The target is the ribonuclease P protein component: MVTSAKLSAAHRLLSEDGFDRTVQAENIADKHFRIFFARNNKSNARLGIIASKKILPGAVDRNRIKRVIREAFRQHSIKAQKLDIVVMVRRACAQETGVRNVNLEILLTRVENRCAES

The starting antibody Fv, with VH and VL each numbered sequentially, is: VH: QVQLVQSGAEVKKPGSSVKVSCKASGGAFQNQALSWVRQAPGQGLEWMGGISPFSGKPNYAQKFQGRVTITADESTSTAYMELSSLRSEDTAVYYCARWVRTITRDHGHVYSYIEIWGQGTTVTVSS VL: QSALTQPASVSASPGQSITISCTGTSSDDDDFDDASWYQQHPGKAPKLLIFDESDRSSGVSHRFSGSKSGNTASLTISGLQAEDEADYYCASDDDSDHWVFGTGTKVTVL

Predicted structure:
Amino acid sequence: MVTSAKLSAAHRLLSEDGFDRTVQAENIADKHFRIFFARNNKSNARLGIIASKKILPGAVDRNRIKRVIREAFRQHSIKAQKLDIVVMVRRACAQETGVRNVNLEILLTRVENRCAES
Amino acid sequence: QVQLVQSGAEVKKPGSSVKVSCKASGGAFQNQALSWVRQAPGQGLEWMGGISPFSGKPNYAQKFQGRVTITADESTSTAYMELSSLRSEDTAVYYCARWVRTITRDHGHVYSYIEIWGQGTTVTVSS
Amino acid sequence: QSALTQPASVSASPGQSITISCTGTSSDDDDFDDASWYQQHPGKAPKLLIFDESDRSSGVSHRFSGSKSGNTASLTISGLQAEDEADYYCASDDDSDHWVFGTGTKVTVL
Repeated sequence: MVTSAKLSAAHRLLSEDGFDRTVQAENIADKHFRIFFARNNKSNARLGIIASKKILPGAVDRNRIKRVIREAFRQHSIKAQKLDIVVMVRRACAQETGVRNVNLEILLTRVENRCAES
Repeated sequence: QVQLVQSGAEVKKPGSSVKVSCKASGGAFQNQALSWVRQAPGQGLEWMGGISPFSGKPNYAQKFQGRVTITADESTSTAYMELSSLRSEDTAVYYCARWVRTITRDHGHVYSYIEIWGQGTTVTVSS
Repeated sequence: QSALTQPASVSASPGQSITISCTGTSSDDDDFDDASWYQQHPGKAPKLLIFDESDRSSGVSHRFSGSKSGNTASLTISGLQAEDEADYYCASDDDSDHWVFGTGTKVTVL
């Protein structure tokens, strides 16, 4: 149970090409996050995270929000979709205490629904 | 050196339509995001809509929804903006513009900018 | 998001510095994520000056600098020269690839 939340390497967007392609594709946002997404030719979704030093200067804070994002993605049905997903942390997220993954779950569902429409 | 060359000036009557063309020269049109922006005399820049080569779907500002149609013809490297039901307040210079979105090498952040502007097309709507 | 607010005009003498603000219409800090700046001389199309908040486009003088703090982007022109007399616009890419422009600032060199 303790390590079941870890996101496997197959679900990580690691290539520079994957980030570049995905940020040039569609996106949607709320006040906390912006999500870029593009279809892939893999068996599952892959997650990349943008948490800039400009918005989150402390490494501890960047790692904390990345963990929140990974956990929300791991628990979401979008993980099984053939999508590359880049989640970008916005300034409002960095400035609010107690940010929860509830907003990210809703935003991930919006991405999933947007992809079903096409 | 990519350039965006637009069609010539137009004079139109109220209630008619105008179709402005925007041709990319000196480079490939493929995979380029285009927007249409207008500027009424003495006024600021107003985004009308655009088309993304990645989705192929146009999007429009709410103000112009239902009156504007944006299309692209990749074989001729030409985009089009058609505005219908013209009114006198549609008198403006109409620009096409190429914009890009990219990520820094360290994947630290994403940014967008309008790289190239067409020379503009003056549309005058008068009785 | 309907527009980014800029002062209508700014004037200064040659050699002075000016700063043009560009502020989102919402009180939230995430009204826009980044900013770019455009210069427009009368009768001409806009021209890119600054992208990614502070990076100068090719051929743009180092007298132009940009920054962004919270919901406000700023363009600074140092060593003001006669040719800097123009209109200046900020812009941001909104979600779904909607663009939002600032209201525009006329710079007058005295």

All structures and binding changes described here are computed predictions, not experimental observations.

Problem: Do VH G108→L and V110→S, with VL D33→E and D95→E, confer improved recognition of the target?

Solution: No, predicted recognition worsens greatly, and the starting design remains the current lead. VH V110 normally rests against target V23, F36 and M88, while VL D33 forms salt bridges with target R34 and R90. Polar serine probably suits that hydrophobic patch poorly, but no reliable complex emerges to show it.

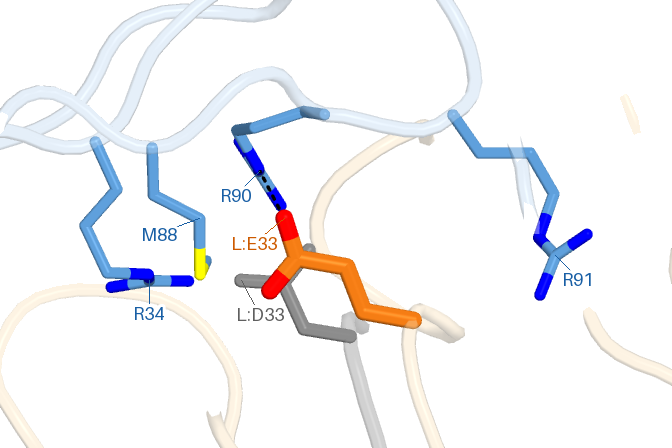
VL D33→E near target R34, M88, R90 and R91, with the old side chain gray, the new one orange and target residues blue. Each close-up shows one of several predicted models, with close polar atoms joined by dashes; some don't hold up in repeat predictions, and the text doesn't count them.

Problem: What is the impact of VH G108→L, with VL D33→Q, E53→D and S96→D, on binding strength?

Solution: Predicted strength decreases. Neutral VL Q33 forfeits the salt bridges to target R34 and R90, and the shorter VL D53 loses the one to target K54. These losses seem to outweigh gains such as VH L108 meeting target K53.

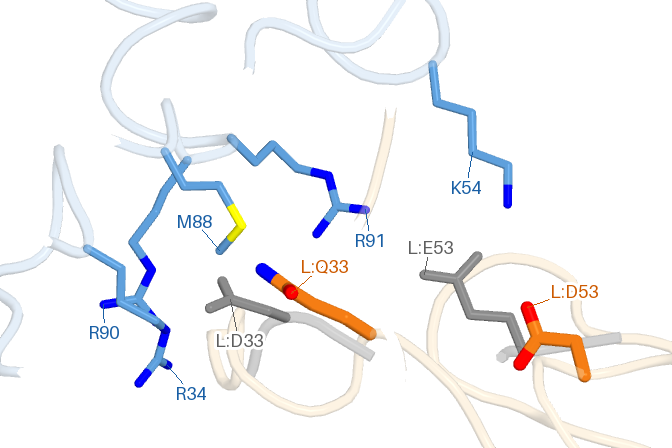
VL D33→Q and E53→D with target R34, K54 and R90.

Problem: With VH G108→N and V110→L, does the binder become less sticky toward the target?

Solution: No, it is predicted to be stickier, and this mutant becomes the current lead. VH N108 hydrogen-bonds to the backbone of target K53. The larger VH L110 keeps valine's hydrophobic partners and also reaches target I50. Either replacement could be responsible, and VH T102 also gains a hydrogen bond to target D20.

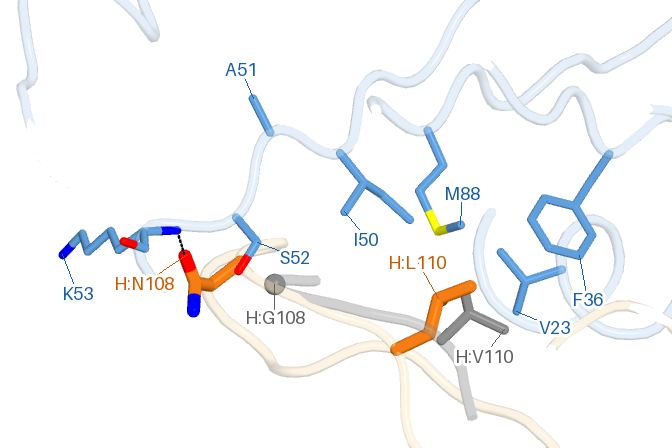
VH V110→L and G108→N with target V23, F36, I50, K53 and M88.

Problem: Does combining VH F54→L, T102→G and I103→P with VL D95→E raise, lower or preserve binding?

Solution: It sharply lowers predicted binding. In the current lead, VH F54 lies against target R21, Q24 and A25, VH T102 bonds to target D20, and VH I103 contacts target F19 and I50. The mutant cannot be placed reliably; glycine removes a hydroxyl, and proline may distort the CDR-H3 loop.

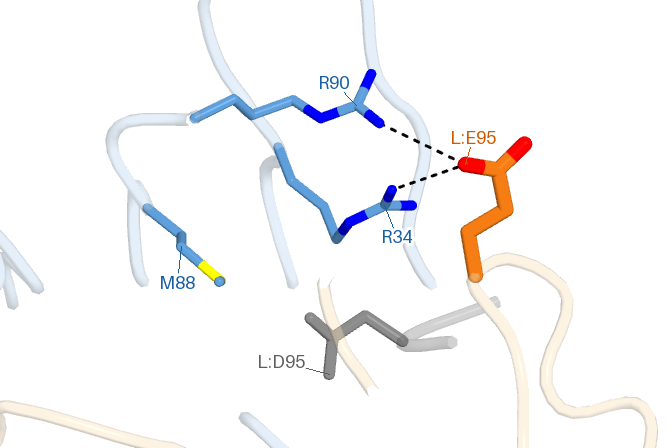
VL D95→E with target R34, M88 and R90.

Problem: Judge the mutant with VH R101→T, T102→I and H109→A plus VL D29→S: does binding drop?

Solution: Yes, computed binding drops steeply. VH R101 ordinarily hydrogen-bonds to the backbone of target V23 and leans on target F36. Threonine probably lacks that reach, and isoleucine cannot reproduce the VH T102 bond to target D20. There is no dependable structure to check either idea.

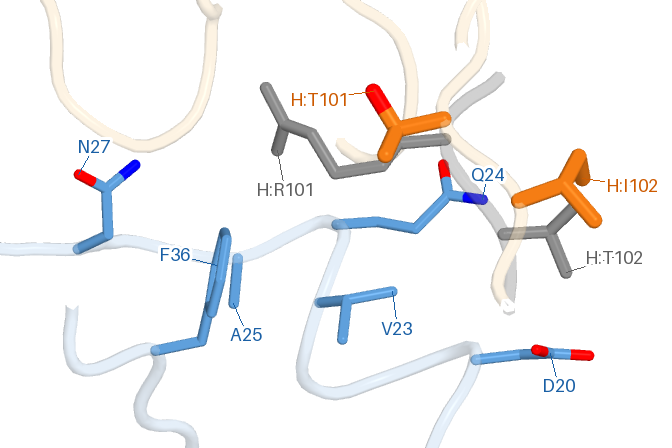
VH R101→T and T102→I with target D20, V23, Q24 and F36.

Problem: Do VH R101→Y and I103→P, with VL D33→E and S96→T, improve recognition?

Solution: No, modelled recognition is far worse, and the binding mode is uncertain. Tyrosine lacks arginine's flexible reach toward the target backbone, while proline may pull the loop from target F19 and I50. Lengthening VL D33 could also disturb its salt bridge, now with target R91.

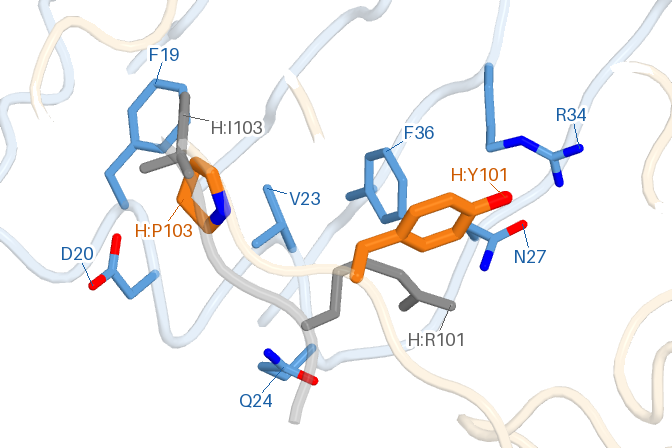
VH R101→Y and I103→P with target F19, V23, Q24 and F36.

Problem: How do VH F54→L, R101→M, N108→K and L110→F affect binding strength?

Solution: Expected strength decreases greatly. Methionine cannot donate arginine's side-chain hydrogen bonds, lysine brings positive charge near target K53, and phenylalanine may crowd the patch around target F36. Without a trustworthy complex, these remain chemical guesses.

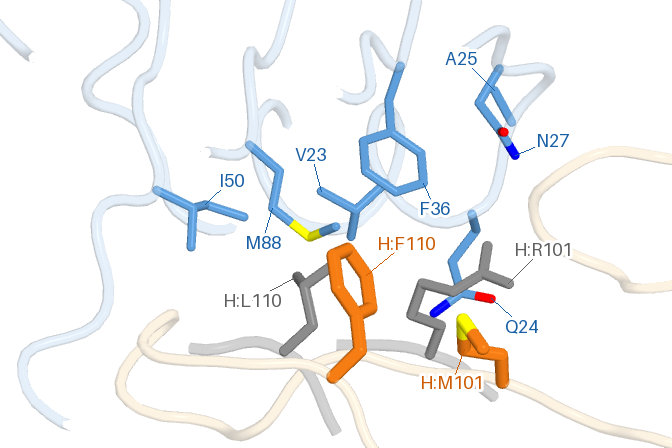
VH L110→F and R101→M with target V23, F36, I50 and M88.

Problem: With VH F54→Y, R101→N and R105→F plus VL S96→T, is the binder less sticky?

Solution: Yes, it is predicted to be much less sticky. VH N101 retains hydrogen bonds to target V23 and Q24 but loses arginine's packing against target V23 and F36. The binder also shifts, breaking the bonds from VH T102 to target D20 and VH N108 to target K53. Hydrogen bonding alone may be insufficient at VH 101.

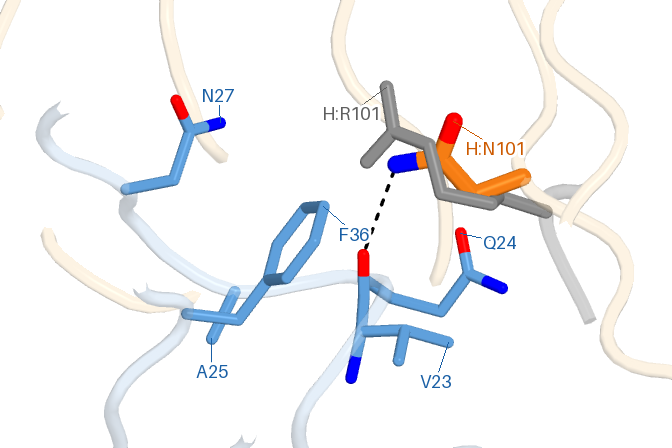
VH R101→N with target V23, Q24 and F36.

Problem: Do VH S52→R, F54→M and I103→K, with VL E53→R, raise, lower or preserve binding?

Solution: They lower predicted binding. VL R53 turns a salt bridge with target K54 into likely repulsion, VH M54 makes no lasting contact, and VH K103 keeps target F19 but loses I50. A new hydrogen bond from VH R52 to the backbone of target Q24 apparently cannot compensate.

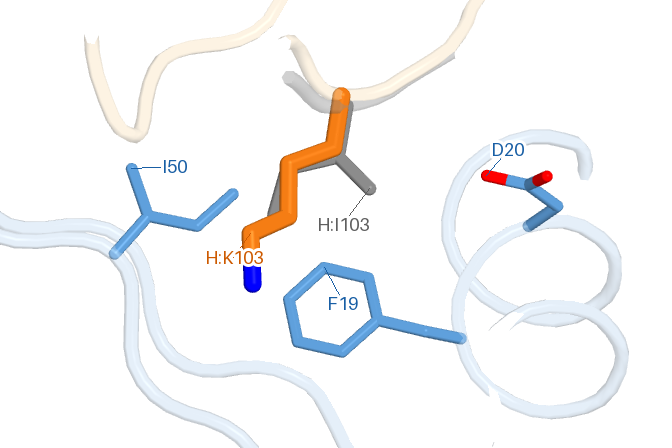
VH I103→K with target F19, D20 and I50.

Problem: Judge VH T102→S, I103→L and L110→Y with VL D31→E: does binding drop?

Solution: Yes, modelled binding drops heavily, with no convincing bound arrangement. Three replacements are conservative, so suspicion falls on tyrosine, perhaps too bulky and polar for target V23, F36, I50 and M88. Still, even leucine at VH 103 could alter the fit against target F19.

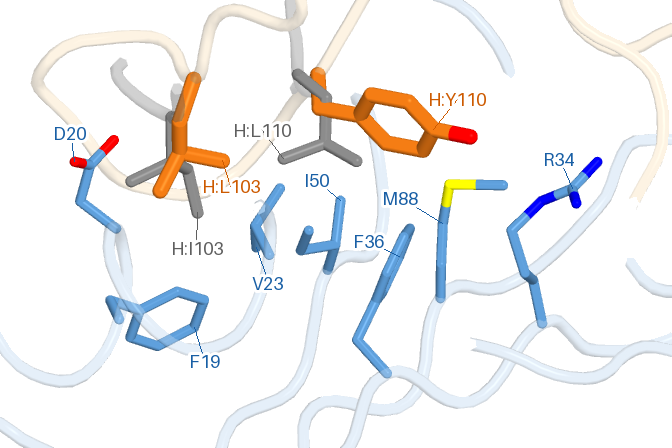
VH L110→Y and I103→L with target F19, V23, F36, I50 and M88.

Problem: Do VH F54→W and L110→Q confer improved recognition?

Solution: No, predicted recognition worsens severely. Glutamine is near leucine in size but would bury an amide among hydrophobic target residues, and tryptophan may be too large beside target R21, Q24 and A25. The complex is too uncertain to separate these possibilities.

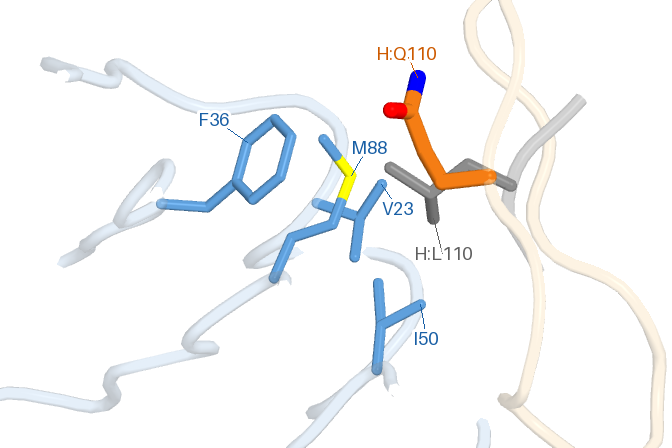
VH L110→Q with target V23, F36, I50 and M88.

Problem: What do VH N108→L and VL D31→E do to binding strength?

Solution: Computed strength decreases. VH L108 still touches target K53, but its side chain cannot hydrogen-bond to the backbone there. VL E31 loses aspartate's glancing contact with target R90 and R91. Either loss might contribute.

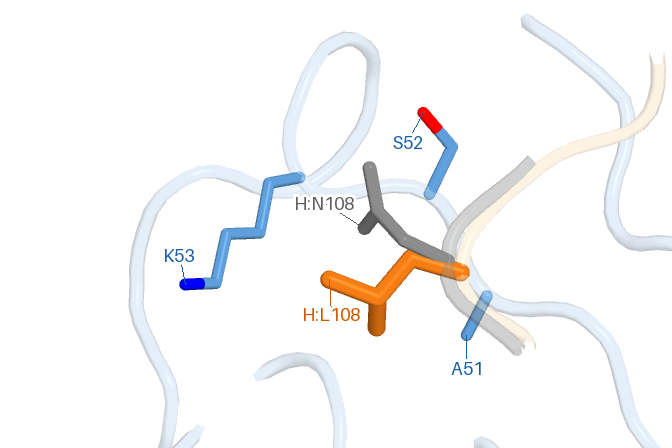
VH N108→L with target A51, S52 and K53.

Problem: With VH K57→R and R105→Y plus VL D30→G and D95→A, does the binder become less sticky?

Solution: No, it is modelled as stickier and becomes the current lead. VH R57 keeps the salt bridge to target E26 while easing a like-charge approach to target R114. However, VL A95 only grazes target N27 and R34, and the binder shifts, losing the hydrogen bonds from VH T102 to target D20 and VH N108 to target K53. The contacts do not clearly explain the gain.

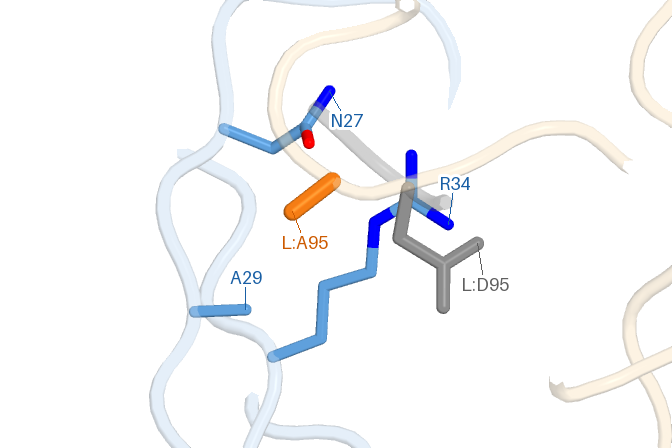
VL D95→A with target N27, A29 and R34, the old binder overlaid on the new pose.

Problem: Do VH W99→V, D106→E and H107→E, with VL F32→D, raise, lower or preserve binding?

Solution: They raise predicted binding, making this mutant the current lead. VH H107 lies against target S15 and F19, whereas VH E107 pairs its backbone with that of target K53. As the binder repositions, VH S52 and S55 engage target E26. Added negative charge may suit this basic surface, though no single replacement can be credited.

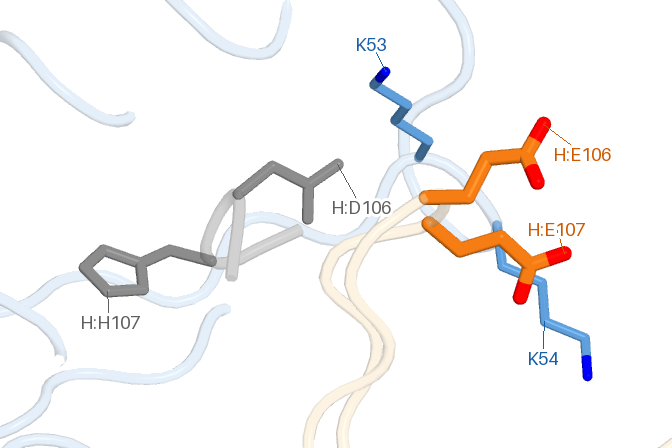
VH H107→E and D106→E with target K53 and K54, the old binder overlaid on the new pose.

Problem: Judge VH F54→V and N108→T with VL D32→R and D93→G: does binding drop?

Solution: Yes, expected binding drops sharply. VL G93 gives up a salt bridge to target R34, and the smaller VH V54 keeps target A25 but loses R21. VH 108 makes only light contact either way. The binder also moves, separating VH S52 and S55 from target E26, so the damage is probably shared.

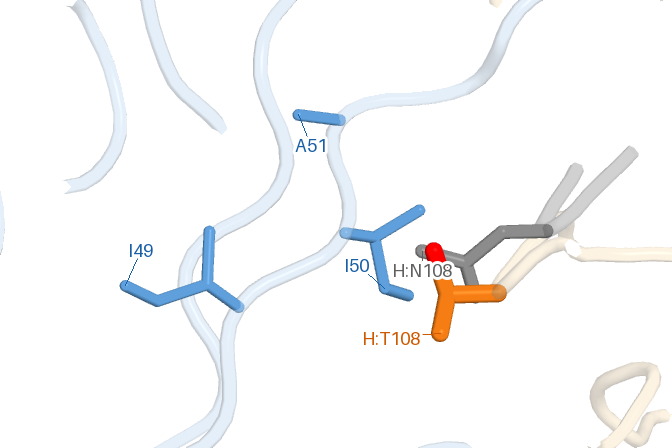
VH N108→T with target I49, I50 and A51.

Problem: Do VH E106→Y, L110→V and Y111→H, with VL A95→S, improve recognition?

Solution: No, predicted recognition is much worse. VH V110 no longer reaches target V23, and VH H111 loses tyrosine's hydrogen bond to target K54. The shorter side chains seem to cost more than VL S95 gains from a backbone hydrogen bond with target A29.

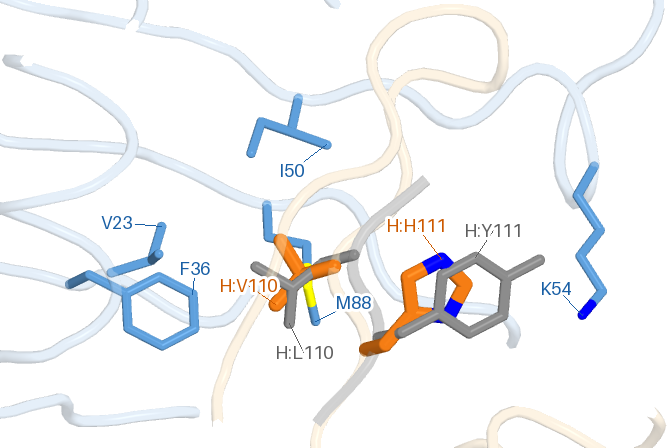
VH L110→V and Y111→H with target V23, F36, I50, K54 and M88.

The best design is the current lead, predicted to bind far better than the start: VH: QVQLVQSGAEVKKPGSSVKVSCKASGGAFQNQALSWVRQAPGQGLEWMGGISPFSGRPNYAQKFQGRVTITADESTSTAYMELSSLRSEDTAVYYCARVVRTITYEENHLYSYIEIWGQGTTVTVSS VL: QSALTQPASVSASPGQSITISCTGTSSDDGDDDDASWYQQHPGKAPKLLIFDESDRSSGVSHRFSGSKSGNTASLTISGLQAEDEADYYCASDDASDHWVFGTGTKVTVL

It carries VH K57→R, W99→V, R105→Y, D106→E, H107→E, G108→N and V110→L, with VL D30→G, F32→D and D95→A.

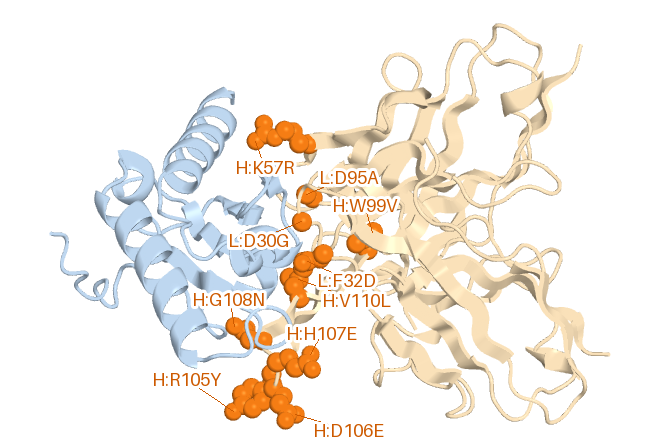
The final complex, with the target pale blue, the binder pale orange and side chains that differ from the start as orange spheres.

Against this target, the predictions favor medium-sized aliphatic side chains, VH I103 and L110, over the hydrophobic patch of target F19, V23, F36, I50 and M88. Beside them, they favor arginine at VH 101, which both packs and hydrogen-bonds to the backbone of target V23 through A25. Around this core, aromatic VH F54 covers target R21 and A25, VH S55 and R57 engage target E26, and VH H109 and Y111 hydrogen-bond to target S52 and K54.

They also favor an acidic VL surface: D31 pairs with target R90, D33 with target R91, D34 with target K54, and D93 and D97 with target R34.

Because replacements always come in groups, individual warnings are inferences. The predictions argue against polar or aromatic residues at VH 110, proline or lysine at VH 103, replacing VH R101 or F54, and neutralizing or reversing the VL charges that form salt bridges.